Q: The target is a GIY-YIG domain-containing protein from Candidatus Kuenenbacteria.

Target sequence: MSYKVYLLKSELDNTYYIGYTGDIENRLEYHNNGKVKYTSKKKPWRLIGYEEYNKENEARWREYTLKHNANEHYKFIKKVAKI

Starting antibody Fv: VH: EVKLHQSGAELVNPGASVKISCKAPGYFFDSLTTEWVKQRPGHGLEWIGEINPGEGKTNYNEKFKDKATFTADTSSNTAYMQLSSLTSDDSAVYYCAKGINPYWGQGTTVTVSS VL: DIELTQSPSSMYASLGERVTITCKASQDVSSYLNWFQQKPGKSPKTLIYHTNKLADGVPSRFSGSGSGQDYSLIISSLEFEDMGIYYCLQDYSGVMTFGGGTKLELK

This is the structural model for those sequences.
Amino acid sequence: MSYKVYLLKSELDNTYYIGYTGDIENRLEYHNNGKVKYTSKKKPWRLIGYEEYNKENEARWREYTLKHNANEHYKFIKKVAKI
Amino acid sequence: EVKLHQSGAELVNPGASVKISCKAPGYFFDSLTTEWVKQRPGHGLEWIGEINPGEGKTNYNEKFKDKATFTADTSSNTAYMQLSSLTSDDSAVYYCAKGINPYWGQGTTVTVSS
Amino acid sequence: DIELTQSPSSMYASLGERVTITCKASQDVSSYLNWFQQKPGKSPKTLIYHTNKLADGVPSRFSGSGSGQDYSLIISSLEFEDMGIYYCLQDYSGVMTFGGGTKLELK
């Protein structure tokens, strides 16, 4: 029972999307089937990588941090995309 | 260093509207929130709210819910804040920032004439 | 909303002195407290994240501590360039709030 804080990259325009989920396979399919409002316009999306957390609140807070803290945002992208 | 560029100073009449722009580098524009902050002369900093440009998702400080409107244009990597029904209390310097990190704009001074 | 009370509102200090600025929250913010510096005519600059994490490019003489409702920013040895106004910010809730600021002036 784990939660993943994940990084997607748009194949259309190379922009990034950050989210969290308890089911990464299903969630990626949701994005690429156009079922997520924002990400539908930039599909298809490629999963770059993720961090794992045991508790949902930890994953939710990490996602919040990555969307609100530029230093942590940059570090996450570098680590997950291995660049 | 990442630099955010805000639009220039505005001198406006009471009751009018203004739209402030904030341009950021494209590689993190969509996935990192844009924060908007107000600073009146002799007052501290006030968080107005935020927009996630990629999602279009907004979150407003209740004090500014009827005053400010956030939008974003991902094709130009530019976030916008519109201030409506301007009064003298809206005269301030307005900052944009990407998250709570050192990526702040230079500020936009809005002066509402009496 | 969570209120942040900074102390002192202003102070004078000499070069080389240890300076401590405090921020008290109206409720437990669970270490989600940040510190900013603003020099005259300039944009705010982030110093400290999450109580004690130093932002990139910030001198090591700055540090932070605290928990619950009580937080501190410490400058171990004051330098001339440290003059300005310091703000705390909580991001524990979905509505961020700033402290009232602490003006730091050279003796």

A: All structures and binding effects here are computed predictions, not measurements.

Q: With H: and L: marking the heavy and light chains, target residues unprefixed and each chain numbered sequentially, what does H:G54→I/H:N101→A/H:P102→G do?

A: Predicted binding is improved, and this becomes the running best. In CDR-H2, H:G54 only grazed Y38, whereas isoleucine rests against both Y17 and Y38. In CDR-H3, H:A101 gives up asparagine's grip on N69, A70 and N71, leaving a backbone hydrogen bond to N71. H:G102 makes little contact but may loosen the loop. No single change can be credited.

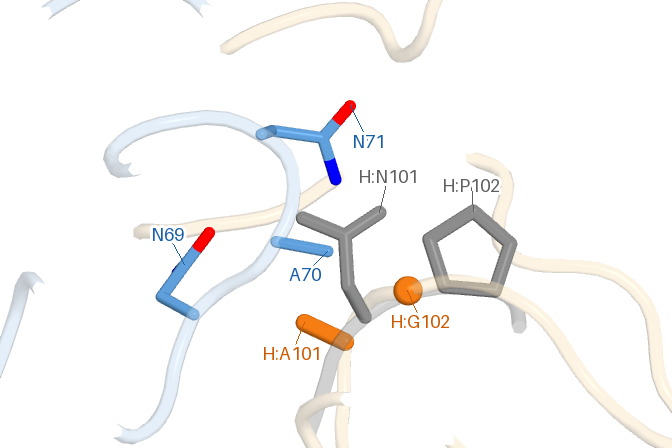
H:N101→A/H:P102→G beside N69, A70 and N71, with old side chains gray, new ones orange and target residues blue. The close-ups each come from a single predicted structure, whose polar contacts are dashed; a bond that most other predictions lack is treated as absent in the text.

Q: What about H:F28→M, in CDR-H1?

A: Predicted binding is essentially unchanged, so the running best stands. Phenylalanine lay against H73 and Y74. Methionine keeps only Y74, which H:Y27 now also reaches, perhaps compensating.

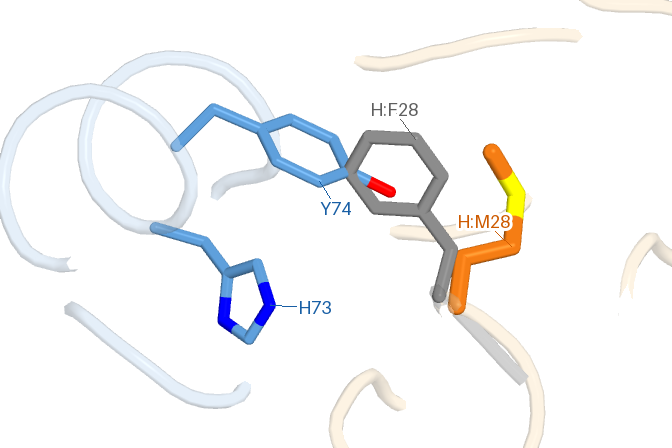
H:F28→M with target H73 and Y74.

Q: How does H:S31→G/H:L32→Q/L:Y92→I fare?

A: It is expected to reduce affinity sharply and is dropped. No reliable bound arrangement emerges. Glycine removes the hydroxyl with which H:S31 can bond to H73, and glutamine puts a polar group where leucine nestled among K67, A70 and H73. L:Y92, in CDR-L3, had no stable contact, so the CDR-H1 changes are the likelier causes.

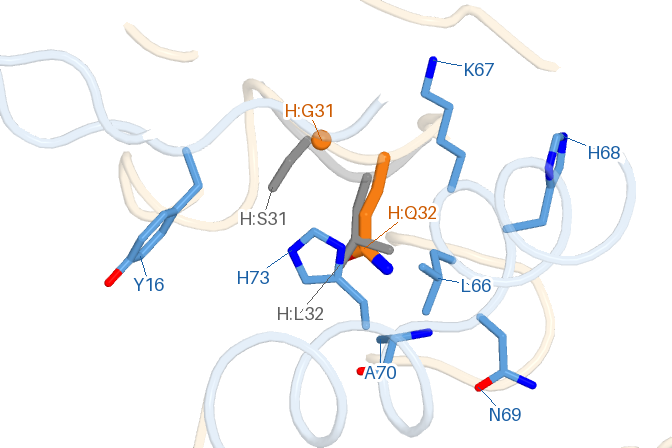
H:S31→G/H:L32→Q with target Y16, L66 through A70, and H73.

Q: And H:D30→Y/H:L32→G?

A: Predicted binding is greatly reduced, with no dependable placement on the target, so neither is kept. Tyrosine cannot form the salt bridge H:D30 made with K42, and glycine strips away the leucine side chain. Either loss could be responsible.

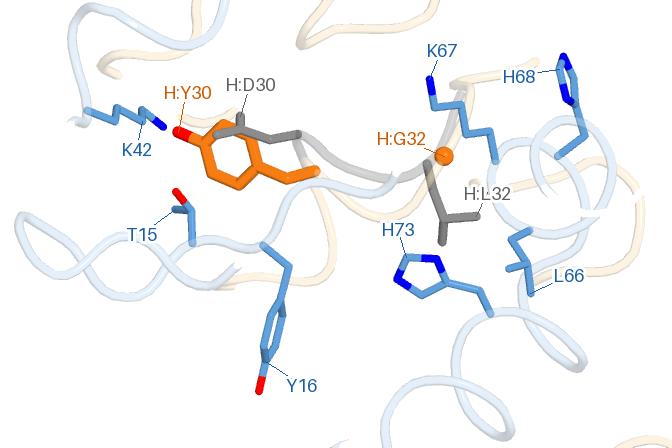
H:D30→Y/H:L32→G laid onto the earlier design's pose, with target residues including K42, K67 and H73.

Q: What happens with H:L32→Y alone?

A: This too is expected to reduce affinity greatly and is discarded. One change is enough to leave the binding geometry uncertain. The space among K67, A70 and H73 probably suits a medium-sized nonpolar side chain, with tyrosine too bulky and, earlier, glutamine too polar and glycine too small.

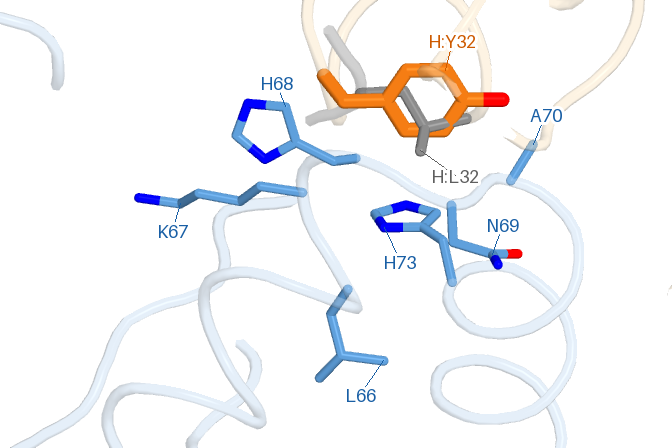
H:L32→Y with target L66 through A70 and H73.

Q: What comes of H:E50→Y/L:D56→H/L:M96→Q?

A: Predicted binding stays about level, and the changes are not adopted. In CDR-H2, H:E50's hydrogen bond to H68 gives way to tyrosine leaning on that residue, possibly an even trade. L:H56, in CDR-L2, skims N71 and Y74 as aspartate did, while L:Q96, in CDR-L3, loses methionine's faint contact with Y64.

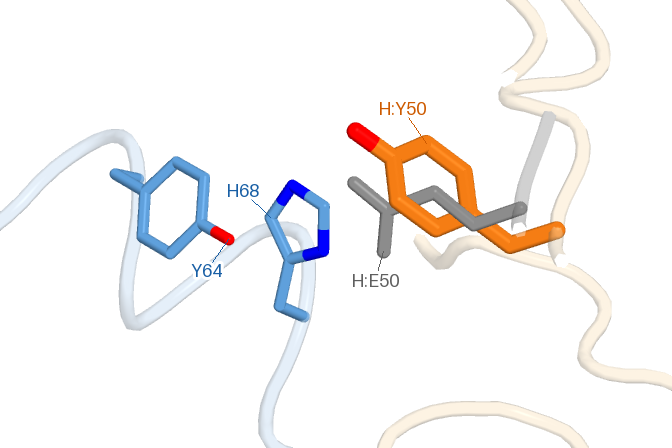
H:E50→Y with target Y64 and H68.

Q: And the pair H:L32→Y/L:Y32→S?

A: A large reduction in affinity is expected, so the running best holds. The complex cannot be modelled with confidence. Serine removes the CDR-L1 tyrosine that lay against W61 and hydrogen-bonded to it, but H:L32→Y was already damaging alone, so the serine's cost is unknown.

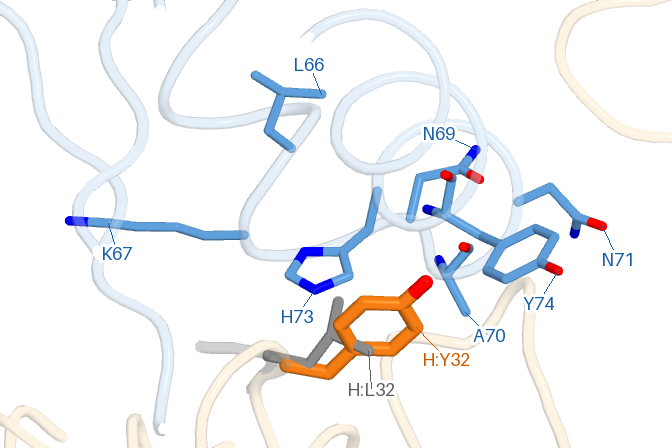
H:L32→Y laid onto the earlier design's pose, with target residues including K67, A70 and H73.

Q: What does H:I54→G/L:M96→L do?

A: It is expected to enhance affinity and becomes the running best. The restored glycine gives up Y17 and only brushes Y38, but H:E55 now settles against Y17, and H:I100 against H68. L:L96 has no lasting target contact. Glycine may give CDR-H2 room to adjust, or leucine may act indirectly. Either way, isoleucine's extra contacts were dispensable.

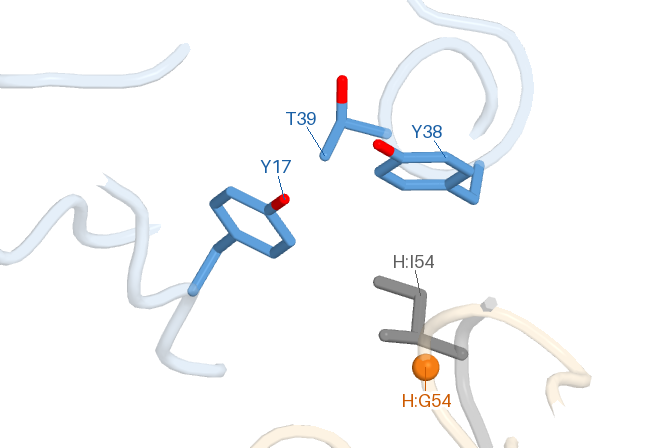
H:I54→G with target Y17, Y38 and T39.

Q: How about H:I100→T, in CDR-H3?

A: Predicted binding is practically unchanged, and isoleucine stays. Both residues touch H68 and bond to it backbone to backbone. That bond needs no particular side chain, and threonine's similar branched shape probably preserves the fit.

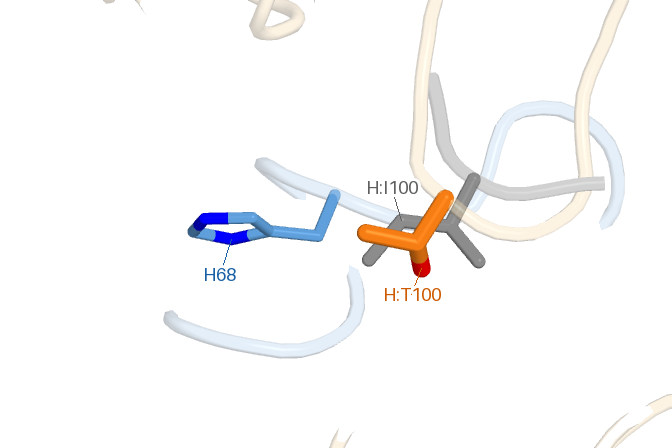
H:I100→T with target H68.

Q: What is the effect of H:N52→Q, in CDR-H2?

A: Predicted binding is reduced, so it is set aside. Asparagine's slight contact with K67 becomes an equally slight one with H68. H:D30 gains a hydrogen bond to Y38, but H:S31 slips off Y16, H:E55 off Y17 and H:I100 off H68. The longer polar side chain may disturb the neighbouring loops without gaining a hold of its own.

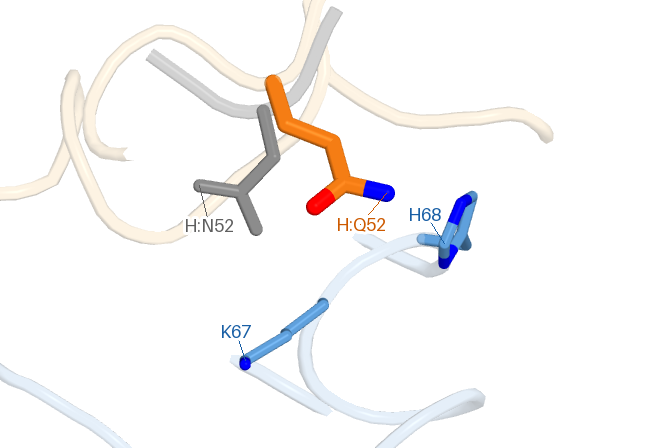
H:N52→Q with target K67 and H68.

Q: And H:E50→S/L:Y49→V?

A: This candidate is expected to reduce affinity severely and is not kept. Serine loses the hydrogen bond to H68. L:Y49, a framework residue, spread over N69, N71 and E72 and hydrogen-bonded to K75, whereas valine hardly reaches N69 and N71. The L:K53 salt bridge to E72 and the H:Y103 contact with A70 also vanish. Both replacements look too short, though their shares cannot be separated.

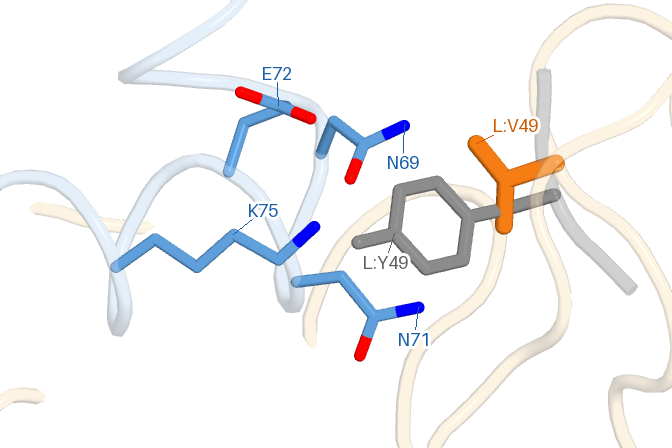
L:Y49→V with target N69, N71, E72 and K75.

Q: Where does H:A101→D/L:G94→R lead?

A: Predicted binding is improved, giving a new running best. Alanine offered only its backbone bond to N71. Aspartate keeps that, fits against N69 and A70, and adds hydrogen bonds to N69, N71 and the backbone of A70 and N71, although H:I100 loses hold of H68. A carboxylate suits the exposed backbone NH groups typical of a helix's start. L:R94, in CDR-L3, finds no consistent partner, so aspartate is the likelier contributor, though not tested alone.

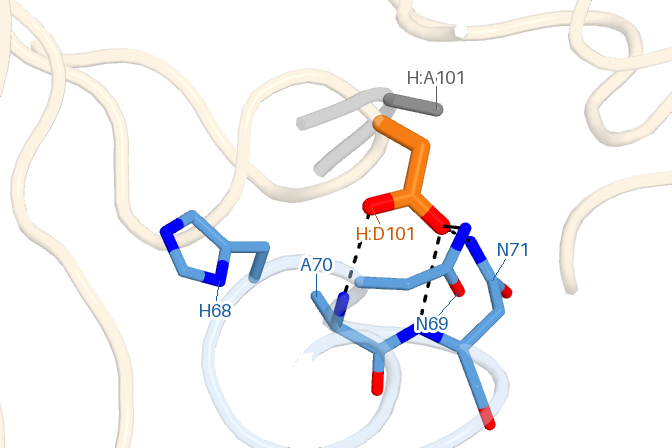
H:A101→D with target H68, N69, A70 and N71.

Q: What about H:F28→I/H:D30→E?

A: Predicted binding is reduced, and both are left behind. Glutamate keeps aspartate's contact with T15 and salt bridge to K42, while isoleucine sits closer to H73 than phenylalanine did. H:S31 gains I18, H:L32 exchanges H68 for K67, and H:E55 loses a hydrogen bond to Y17. These mixed shifts do not clearly explain the result.

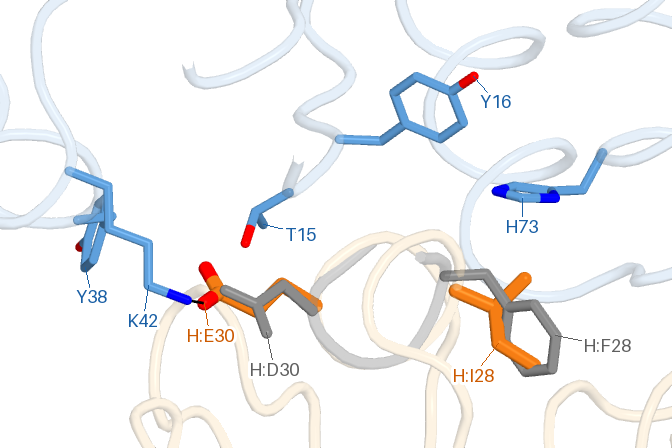
H:F28→I/H:D30→E with target T15, Y16, Y38, K42 and H73.

Q: How does H:N52→L turn out?

A: This change is expected to enhance affinity and is carried forward. Leucine lies against K67, which asparagine scarcely met. H:I100 regains its backbone bond to H68 and H:D101 closes on N71, though H:E55's hydrogen bond to Y17 goes. Lysine's hydrocarbon stem probably favors a nonpolar neighbour, which also fits glutamine's poorer showing.

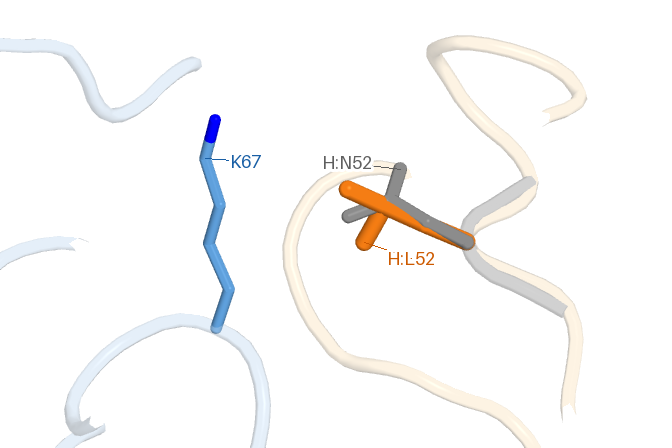
H:N52→L with target K67.

Q: And H:D101→W?

A: Predicted binding is strongly reduced, so aspartate stays. Tryptophan retains contact with N69 and a backbone bond to N71, but loses the rest of the hydrogen-bond network and the close fit with A70 and N71. Since alanine was tolerated without that network, bulk is probably part of the problem.

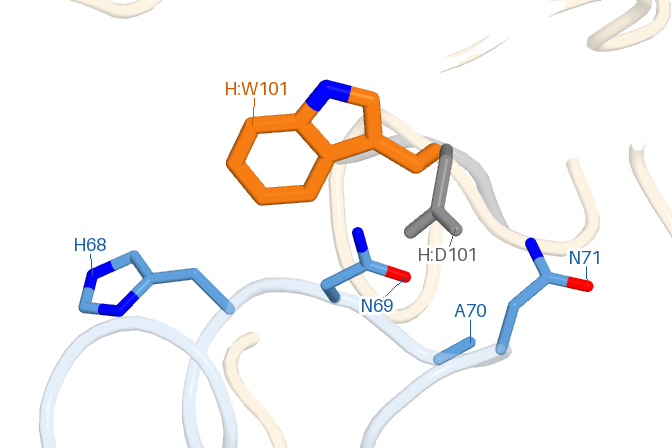
H:D101→W with target H68, N69, A70 and N71.

Q: Which design is best overall?

A: The running best that took on H:N52→L. Relative to the start it carries H:N52→L/H:N101→D/H:P102→G/L:G94→R/L:M96→L. Its predicted binding is greatly improved, and its interface is confidently modelled.

Final sequence: VH: EVKLHQSGAELVNPGASVKISCKAPGYFFDSLTTEWVKQRPGHGLEWIGEILPGEGKTNYNEKFKDKATFTADTSSNTAYMQLSSLTSDDSAVYYCAKGIDGYWGQGTTVTVSS VL: DIELTQSPSSMYASLGERVTITCKASQDVSSYLNWFQQKPGKSPKTLIYHTNKLADGVPSRFSGSGSGQDYSLIISSLEFEDMGIYYCLQDYSRVLTFGGGTKLELK

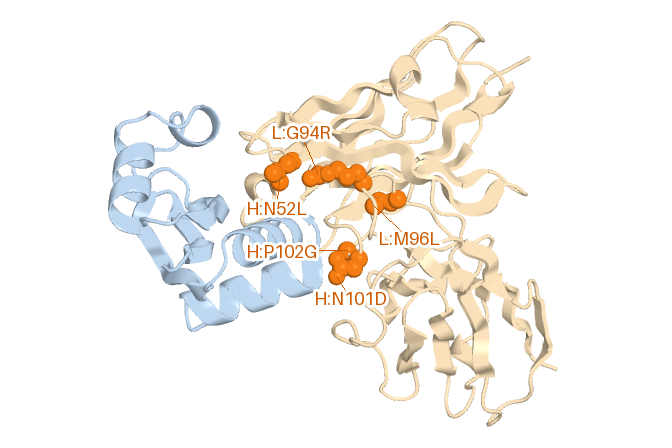
The whole final complex, with the target pale blue, the binder pale orange and side chains differing from the start as orange spheres.

Q: What does this target want from a binder?

A: The predictions favor a close fit along the largely helical stretch from K67 to K75. They favor medium-sized nonpolar side chains at H:32, against H68, A70 and H73, and at H:52, against K67. At H:101 they favor a compact hydrogen-bond acceptor such as aspartate, facing N69 through N71. H:T33 and H:I100 anchor the target's backbone at K67 and H68.

Around this core, the best model uses opposite charges: H:D30 with K42, H:E55 with K67 and L:K53 with E72. It also keeps small, polar H:S31 by H73, a side chain at H:50 long enough to reach H68, and aromatic L:Y49 across N71, E72 and K75. Methionine at H:28 and threonine at H:100 appear tolerated.

The predictions argue against large aromatics at H:32 or H:101 and glutamine at H:52. On the less direct evidence of combined changes, they also disfavor a polar or absent side chain at H:32, and shortening H:E50 and L:Y49 together.